Mutations in a minibinder against a Stenotrophomonas CopC domain-containing protein

The target was a CopC domain-containing protein from Stenotrophomonas, possibly one domain of the full protein. The site was a stretch of strands and adjoining loops, and the binder was a helical miniprotein of 76 residues.

Target sequence: MSHSLFRPASLAVLMFGLAAAPWALAHPSLVRSSPAAGATVAPANQIELQFSERVLPRATRIELRMAHGRLQMAIPTASQQVSADGHTLRAGFEAPLSAGEYHLQWRAVGQDSHPITGDYRFTVK

Starting binder: DDDEDLKVIEEIRKFVIKIIKLAAKLKDYKLIIFMIKFFIRLVELYEDGLISSKTIKQYLEIIKEVYKKVKKEANQ

Predicted starting complex, target first:
Amino acid sequence: MSHSLFRPASLAVLMFGLAAAPWALAHPSLVRSSPAAGATVAPANQIELQFSERVLPRATRIELRMAHGRLQMAIPTASQQVSADGHTLRAGFEAPLSAGEYHLQWRAVGQDSHPITGDYRFTVK
Amino acid sequence: DDDEDLKVIEEIRKFVIKIIKLAAKLKDYKLIIFMIKFFIRLVELYEDGLISSKTIKQYLEIIKEVYKKVKKEANQ
Repeated sequence: MSHSLFRPASLAVLMFGLAAAPWALAHPSLVRSSPAAGATVAPANQIELQFSERVLPRATRIELRMAHGRLQMAIPTASQQVSADGHTLRAGFEAPLSAGEYHLQWRAVGQDSHPITGDYRFTVK
Repeated sequence: DDDEDLKVIEEIRKFVIKIIKLAAKLKDYKLIIFMIKFFIRLVELYEDGLISSKTIKQYLEIIKEVYKKVKKEANQ
């Protein structure tokens, strides 16, 4: 009986924590990508990254490098555009990616202007 | 402009050859093959009209950076 009656502060903390949670979750994260991290894929001329929330188009970008041992060679993109709904970055290439190992570095900036970065690798056969 | 694009591609070729010579010194035969395949693919894209002058110029800067890194490694 006394345990449930003497815990009103726990409910208030939960209510305040819930009210603050939207700010703590404002940072974008990578939900999925094509090619997926660690995947081996056929040659394609497009890469897609899907983020958990809207990202700022002019501040959200990738860099792609083809790896050879410790050396990495940058691969220019023809375009990088964020979708109308703000959740998807599409990077286009002028021709299909050559066979090899790739490292993708991404930077996303959410509506609160906080930049988040990440990277992953994939293989083209 | 085709004449300017060809001049840039020739500059890329010169750097590719320099990288291949350094890779031979390092006995990095996979790097030699990688550079040959890169240049063959670049020429194919140019001949097929699938690569822009902007991207050709970007590859010149990229290959210069690769050369700088491989040269640093070869001199250690």

All structures and outcomes here came from computation, and none was checked by experiment. Each mutant was made from, and compared with, the best design so far, called the parent.

The first mutant had alanine in place of Leu50, a loop residue that grazed target Glu94, and histidine in place of Tyr59, which rested on target Pro76 from helix 3. Against the parent, it was predicted to bind far more weakly. It had no reliable bound position, perhaps because both mutations removed nonpolar surface.

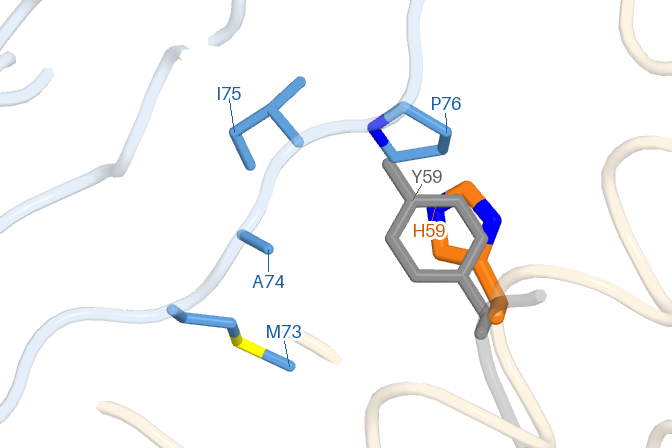
Histidine (orange) in place of Tyr59 (gray), with target Met73, Ala74, Ile75 and Pro76 in blue. Each close-up shows one of several predicted models, with close polar atoms joined by dashes; the discussion ignores those that don't recur across predictions.

In helix 3, phenylalanine went in place of Gln58, which lay against target Pro76, and methionine in place of Val66, which brushed target Met73. The modelled grip loosened sharply. The complex became too uncertain to interpret, though the larger side chains may have crowded it.

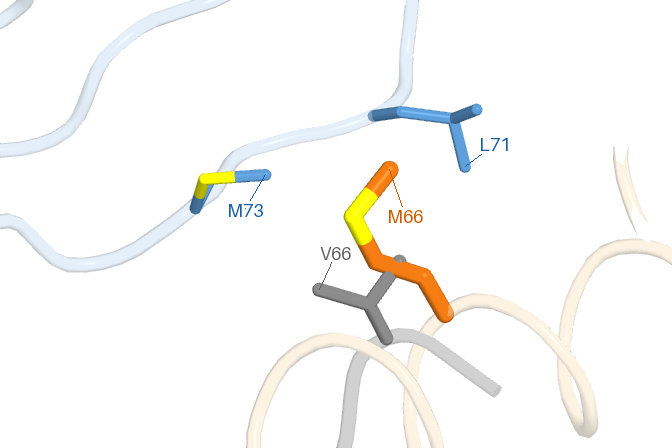
Methionine in place of Val66, near target Leu71 and Met73.

Next came tyrosine in place of Lys30, which leaned on target His68 from helix 2, and leucine in place of Gln58, beside target Pro76. These left a much weaker predicted binder. No dependable structure emerged to show which mutation was responsible.

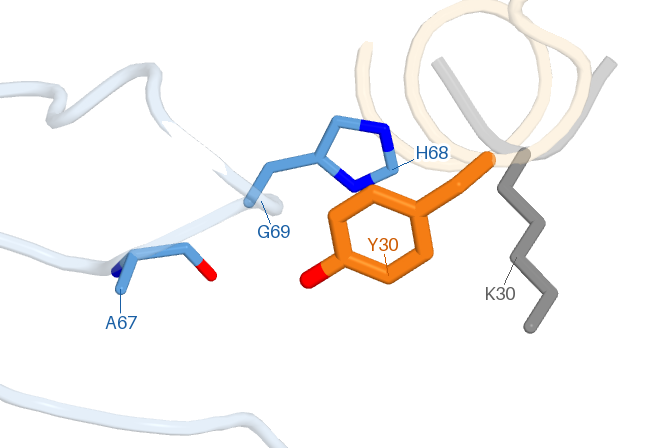
Tyrosine in place of Lys30, overlaid on the parent's pose, near target Ala67, His68 and Gly69.

Leucine in place of Phe38, a helix 2 contact of target Met73, was paired with alanine in place of Glu73, which formed a salt bridge from helix 3 to target Arg70. The pair greatly reduced computed affinity. The binder could not be placed reliably, and losing either the ring or the charge might have been the cause.

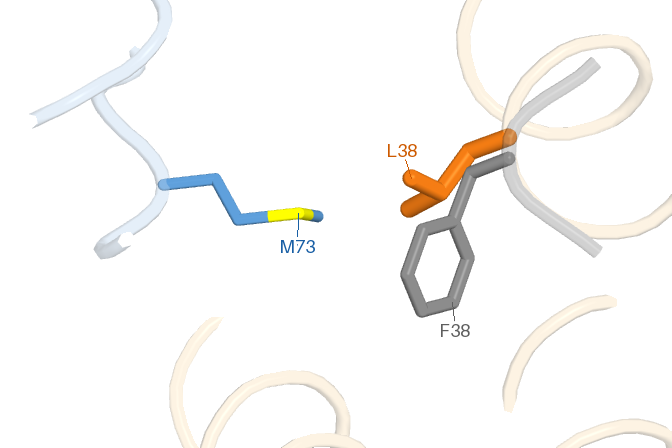
Leucine in place of Phe38, near target Met73.

Glutamine went in place of Asp28, a loop residue just reaching target His68, and phenylalanine in place of Ile62, which sat in helix 3 against target Met73, Ala74 and Pro76. Afterward, the binder was expected to bind far less tightly. Its position was unresolved, possibly because a ring was too bulky for the space isoleucine had filled.

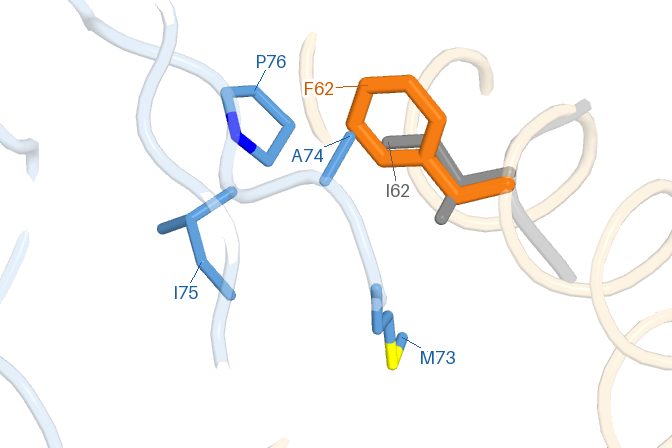
Phenylalanine in place of Ile62, overlaid on the parent's pose, near target Met73 through Pro76.

Glycine in place of Lys27, a loop residue without lasting target contact, came with serine in place of Lys30, which lay on target His68. Compared with the parent, this mutant was predicted to bind more tightly, and it became the new parent. Ser30 hydrogen-bonded to His68, suggesting that a short hydroxyl side chain suited the imidazole better than a long, charged one. Glycine may also have helped the loop turn.

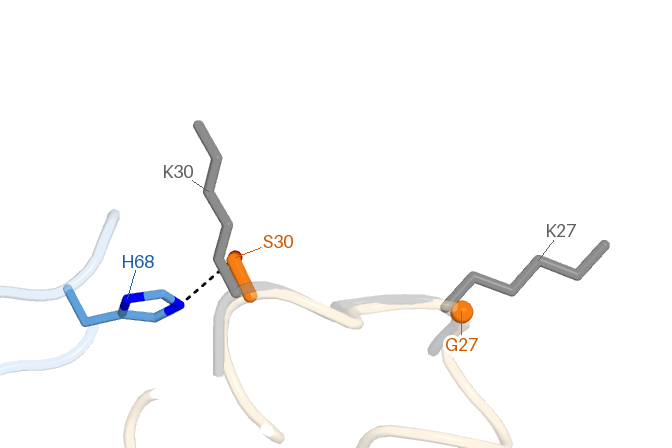
Serine in place of Lys30 and glycine in place of Lys27, with target His68.

Glutamate was then tried in place of Ser30, the hydrogen-bond partner of target His68, with methionine in place of Lys69, which met target Leu71 from helix 3. The predicted grip loosened. Met69 still met Leu71, but Glu30 lay against His68 without the hydrogen bond, a plausible source of the loss.

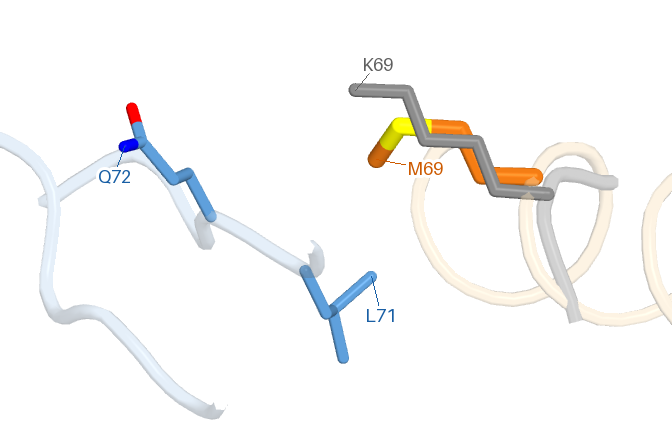
Methionine in place of Lys69, near target Leu71 and Gln72.

Histidine went in place of Leu31, a helix 2 residue that held target His68 by packing and a backbone hydrogen bond, and isoleucine in place of Tyr59, which now touched target Met73 and Pro76. This left a far weaker binder in the model. No trustworthy complex formed, so the fit of either original side chain may have mattered.

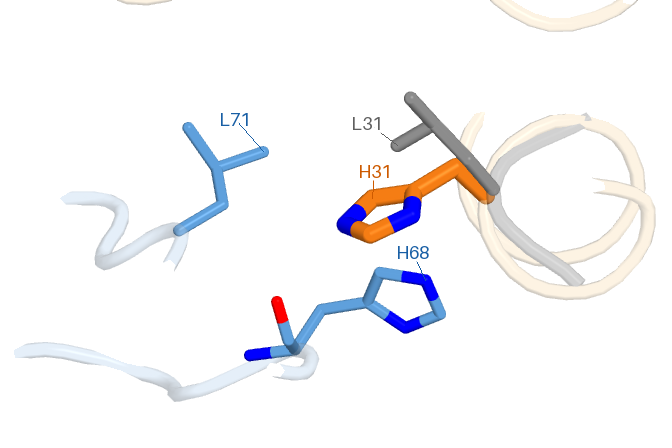
Histidine in place of Leu31, overlaid on the parent's pose, near target His68 and Leu71.

Another mutant had tyrosine in place of Leu31, beside target His68, and aspartate in place of Ser52, a loop residue with backbone and side-chain hydrogen bonds to target Glu94. The mutations cut predicted affinity steeply. The bound arrangement was uncertain, but aspartate could have repelled Glu94, and tyrosine could have crowded His68.

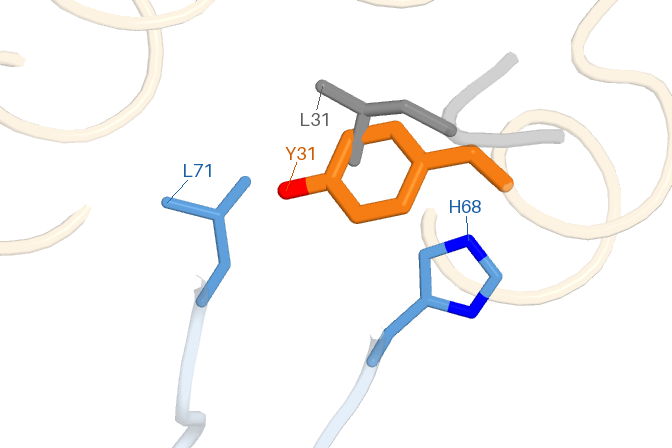
Tyrosine in place of Leu31, near target His68 and Leu71.

Leucine in place of Phe38, on target Met73, was combined with phenylalanine in place of Leu50, at the edge of target Glu94. With these mutations, the binder was expected to hold much less tightly. Leu38 still reached Met73 and Phe50 settled on target Ala95 and Pro96, but binder Thr55 lost contact with target Pro76. The new ring may have shifted the binder.

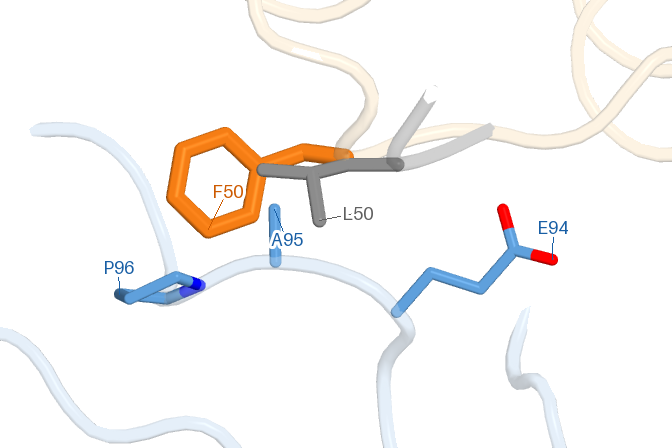
Phenylalanine in place of Leu50, near target Glu94, Ala95 and Pro96.

Glutamine went in place of Arg41, which skimmed target Ala95, Pro96 and Ser98 from helix 2, and arginine in place of Lys69, on target Leu71. Relative to the parent, modelled binding was far weaker. Yet Gln41 hydrogen-bonded to target Ser98, Arg69 bonded to the backbone of target Gln72, and binder Glu73 gained contact with target Arg70. These gains did not explain the result.

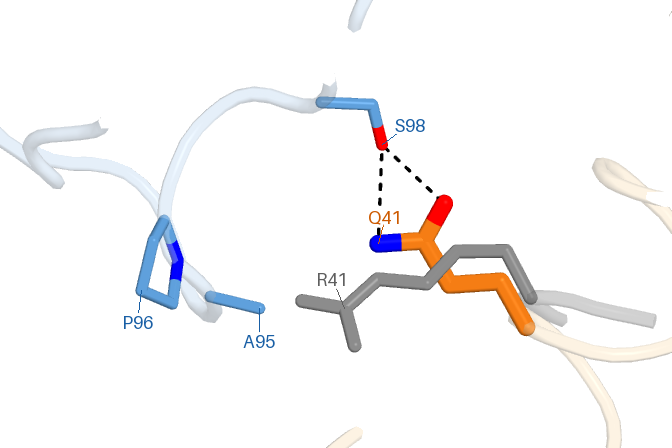
Glutamine in place of Arg41, near target Ala95, Pro96 and Ser98.

Threonine in place of Ser30, which bonded to target His68, accompanied isoleucine in place of Thr55, a helix 3 residue that touched target Pro76 and hydrogen-bonded to target Glu94. The computed grip slackened. Thr30 met His68 through packing and a backbone hydrogen bond, Ile55 lay against Pro76 and Glu94, and binder Glu73 reached target Arg70. The added packing apparently did not repay the lost side-chain hydrogen bonds.

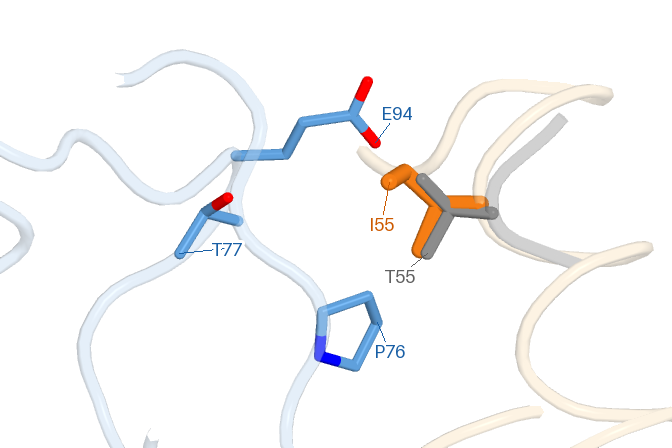
Isoleucine in place of Thr55, near target Pro76, Thr77 and Glu94.

Asparagine went in place of Phe34, whose ring spanned target Met66, His68 and Met73 from helix 2, and histidine in place of Tyr59, on target Met73 and Pro76. The result was a much weaker predicted binder. It found no clear seat on the target, probably because smaller, more polar side chains covered this largely nonpolar patch poorly.

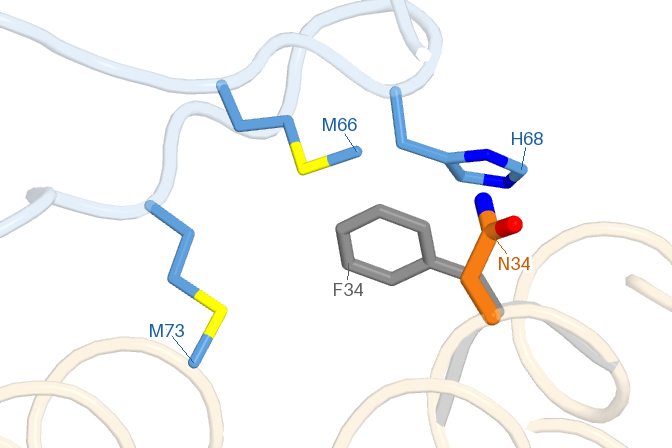
Asparagine in place of Phe34, overlaid on the parent's pose, near target Met66, His68 and Met73.

Asparagine in place of Ser30, the partner of target His68, was tried with tryptophan in place of Tyr59, beside target Met73 and Pro76. The mutations strongly reduced modelled affinity. No reliable contacts could be read, though either replacement may have been too large for its position.

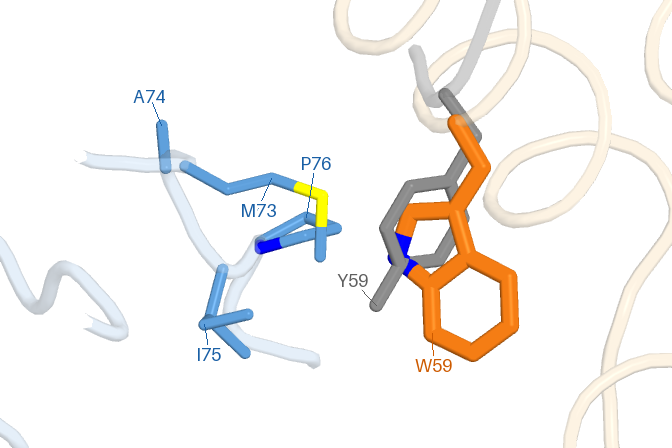
Tryptophan in place of Tyr59, near target Met73 through Pro76.

Near the end of helix 3, glutamine went in place of Lys69, on target Leu71, and arginine in place of Glu73, which had no persistent target contact in this parent. Afterward, the binder was expected to bind more tightly, and both mutations were carried forward. Gln69 kept the Leu71 contact and hydrogen-bonded to the backbone of target Gln72, while Arg73 made no lasting contact. Methionine and arginine at position 69 had each made only one of those interactions, so combining them may have helped, although an effect of the charge reversal could not be excluded.

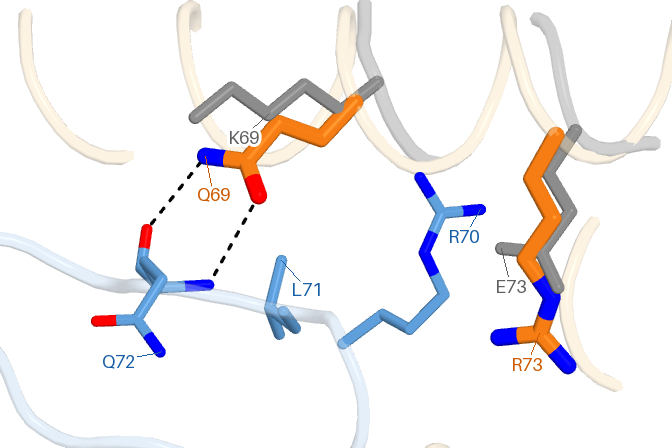
Glutamine in place of Lys69 and arginine in place of Glu73, with target Arg70, Leu71 and Gln72.

Glutamate in place of Leu50, which grazed target Glu94, came with threonine in place of Ile62, on target Met73, Ala74 and Pro76. Set against the parent, the mutant was predicted to bind more weakly. Thr62 kept Met73 and Ala74 and hydrogen-bonded to the latter's backbone, but lost Pro76, while Glu50 only brushed Glu94. A polar group in a nonpolar contact, or neighbouring negative charges, could have been the cost.

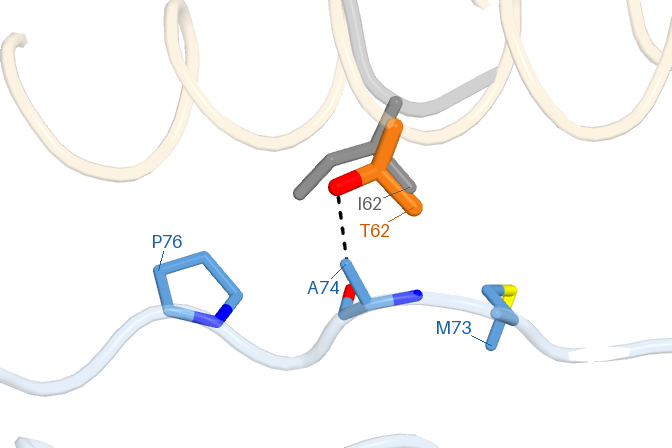
Threonine in place of Ile62, near target Met73, Ala74 and Pro76.

The same positions, with the same starting contacts, then received isoleucine in place of Leu50 and valine in place of Ile62. The modelled grip tightened, and this mutant became the parent. Ile50 rested on target Ala95, and Val62 on target Met73 and Ala74. Valine resembles threonine in shape and also gave up target Pro76, so the two mutants more likely differed through polarity at position 62, the residue at position 50, or both.

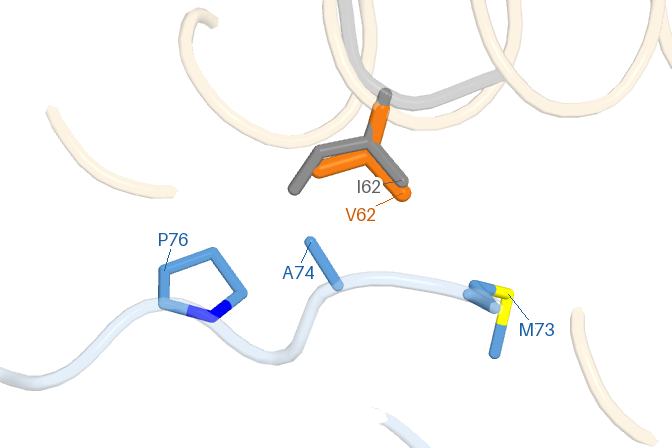
Valine in place of Ile62, near target Met73, Ala74 and Pro76.

Glutamate went in place of Asp3 in helix 1, and asparagine in place of Asp48 in helix 2. Neither aspartate had consistently touched the target. The mutations left about as good a predicted binder, and the parent was kept. The new residues also made no lasting contact, which probably explained the indifference.

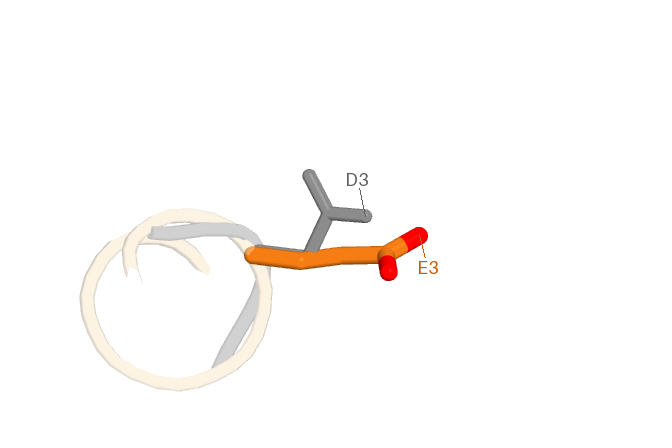
Glutamate in place of Asp3, with no target residue close enough to draw.

Leucine was put in place of both Phe38, on target Met73, and Arg41, which skimmed target Ala95, Pro96 and Ser98. The pair reduced computed affinity. Leu38 kept Met73 and Leu41 only grazed Ser98, while binder Leu31 lost its packing and backbone hydrogen bond with target His68. That distant loss suggested that helix 2 had shifted.

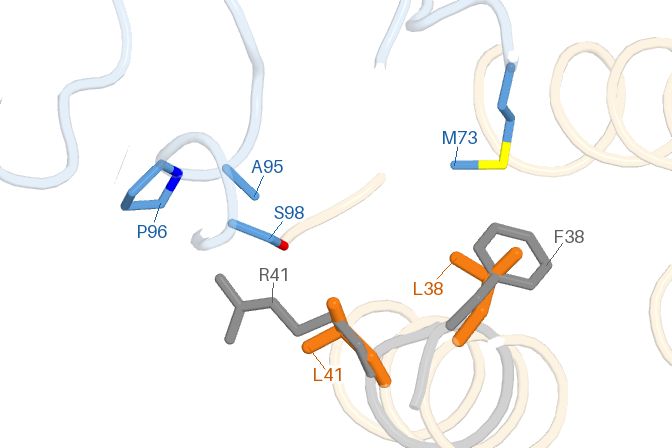
Leucine in place of Arg41 and Phe38, near target Met73, Ala95, Pro96 and Ser98.

The best design carried Gly27, Ser30, Ile50, Val62, Gln69 and Arg73. It was predicted to bind far better than the starting design, with a confidently modelled interface.

Final binder: DDDEDLKVIEEIRKFVIKIIKLAAKLGDYSLIIFMIKFFIRLVELYEDGIISSKTIKQYLEVIKEVYKQVKKRANQ

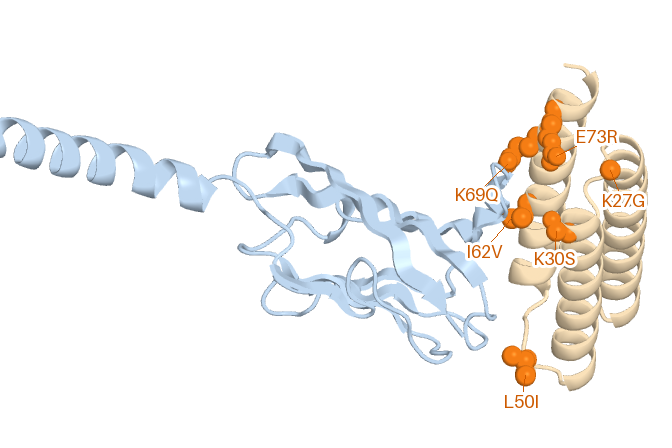
The final complex, with the target pale blue, the binder pale orange and side chains that differ from the start as orange spheres.

The predictions favored a nonpolar face on binder helices 2 and 3, centered on target Met73. Binder Phe34, Phe38, Val62 and Val66 surrounded that methionine, while Gln58 and Tyr59 covered target Pro76, and Leu45 and Ile50 covered target Ala95. The preferred side chains were the original aromatics at binder positions 34, 38 and 59, and branched aliphatic ones at 31, 50 and 62. Around that face, the predictions favored hydrogen bonds from uncharged residues: binder Ser30 and Leu31 with target His68, Ser52 and Thr55 with target Glu94, and Gln69 with the backbone of target Gln72.

The predictions went against mutants that replaced those aromatics, enlarged Ser30, put rings at 31, 50 or 62, placed acidic residues near target Glu94, or removed the hydroxyls bonded to it. Mutants that replaced binder Arg41 or Gln58 also fared worse, and an extra hydrogen bond was no guarantee of a gain. Because every mutation came in a pair, each preference at a single position remained an inference.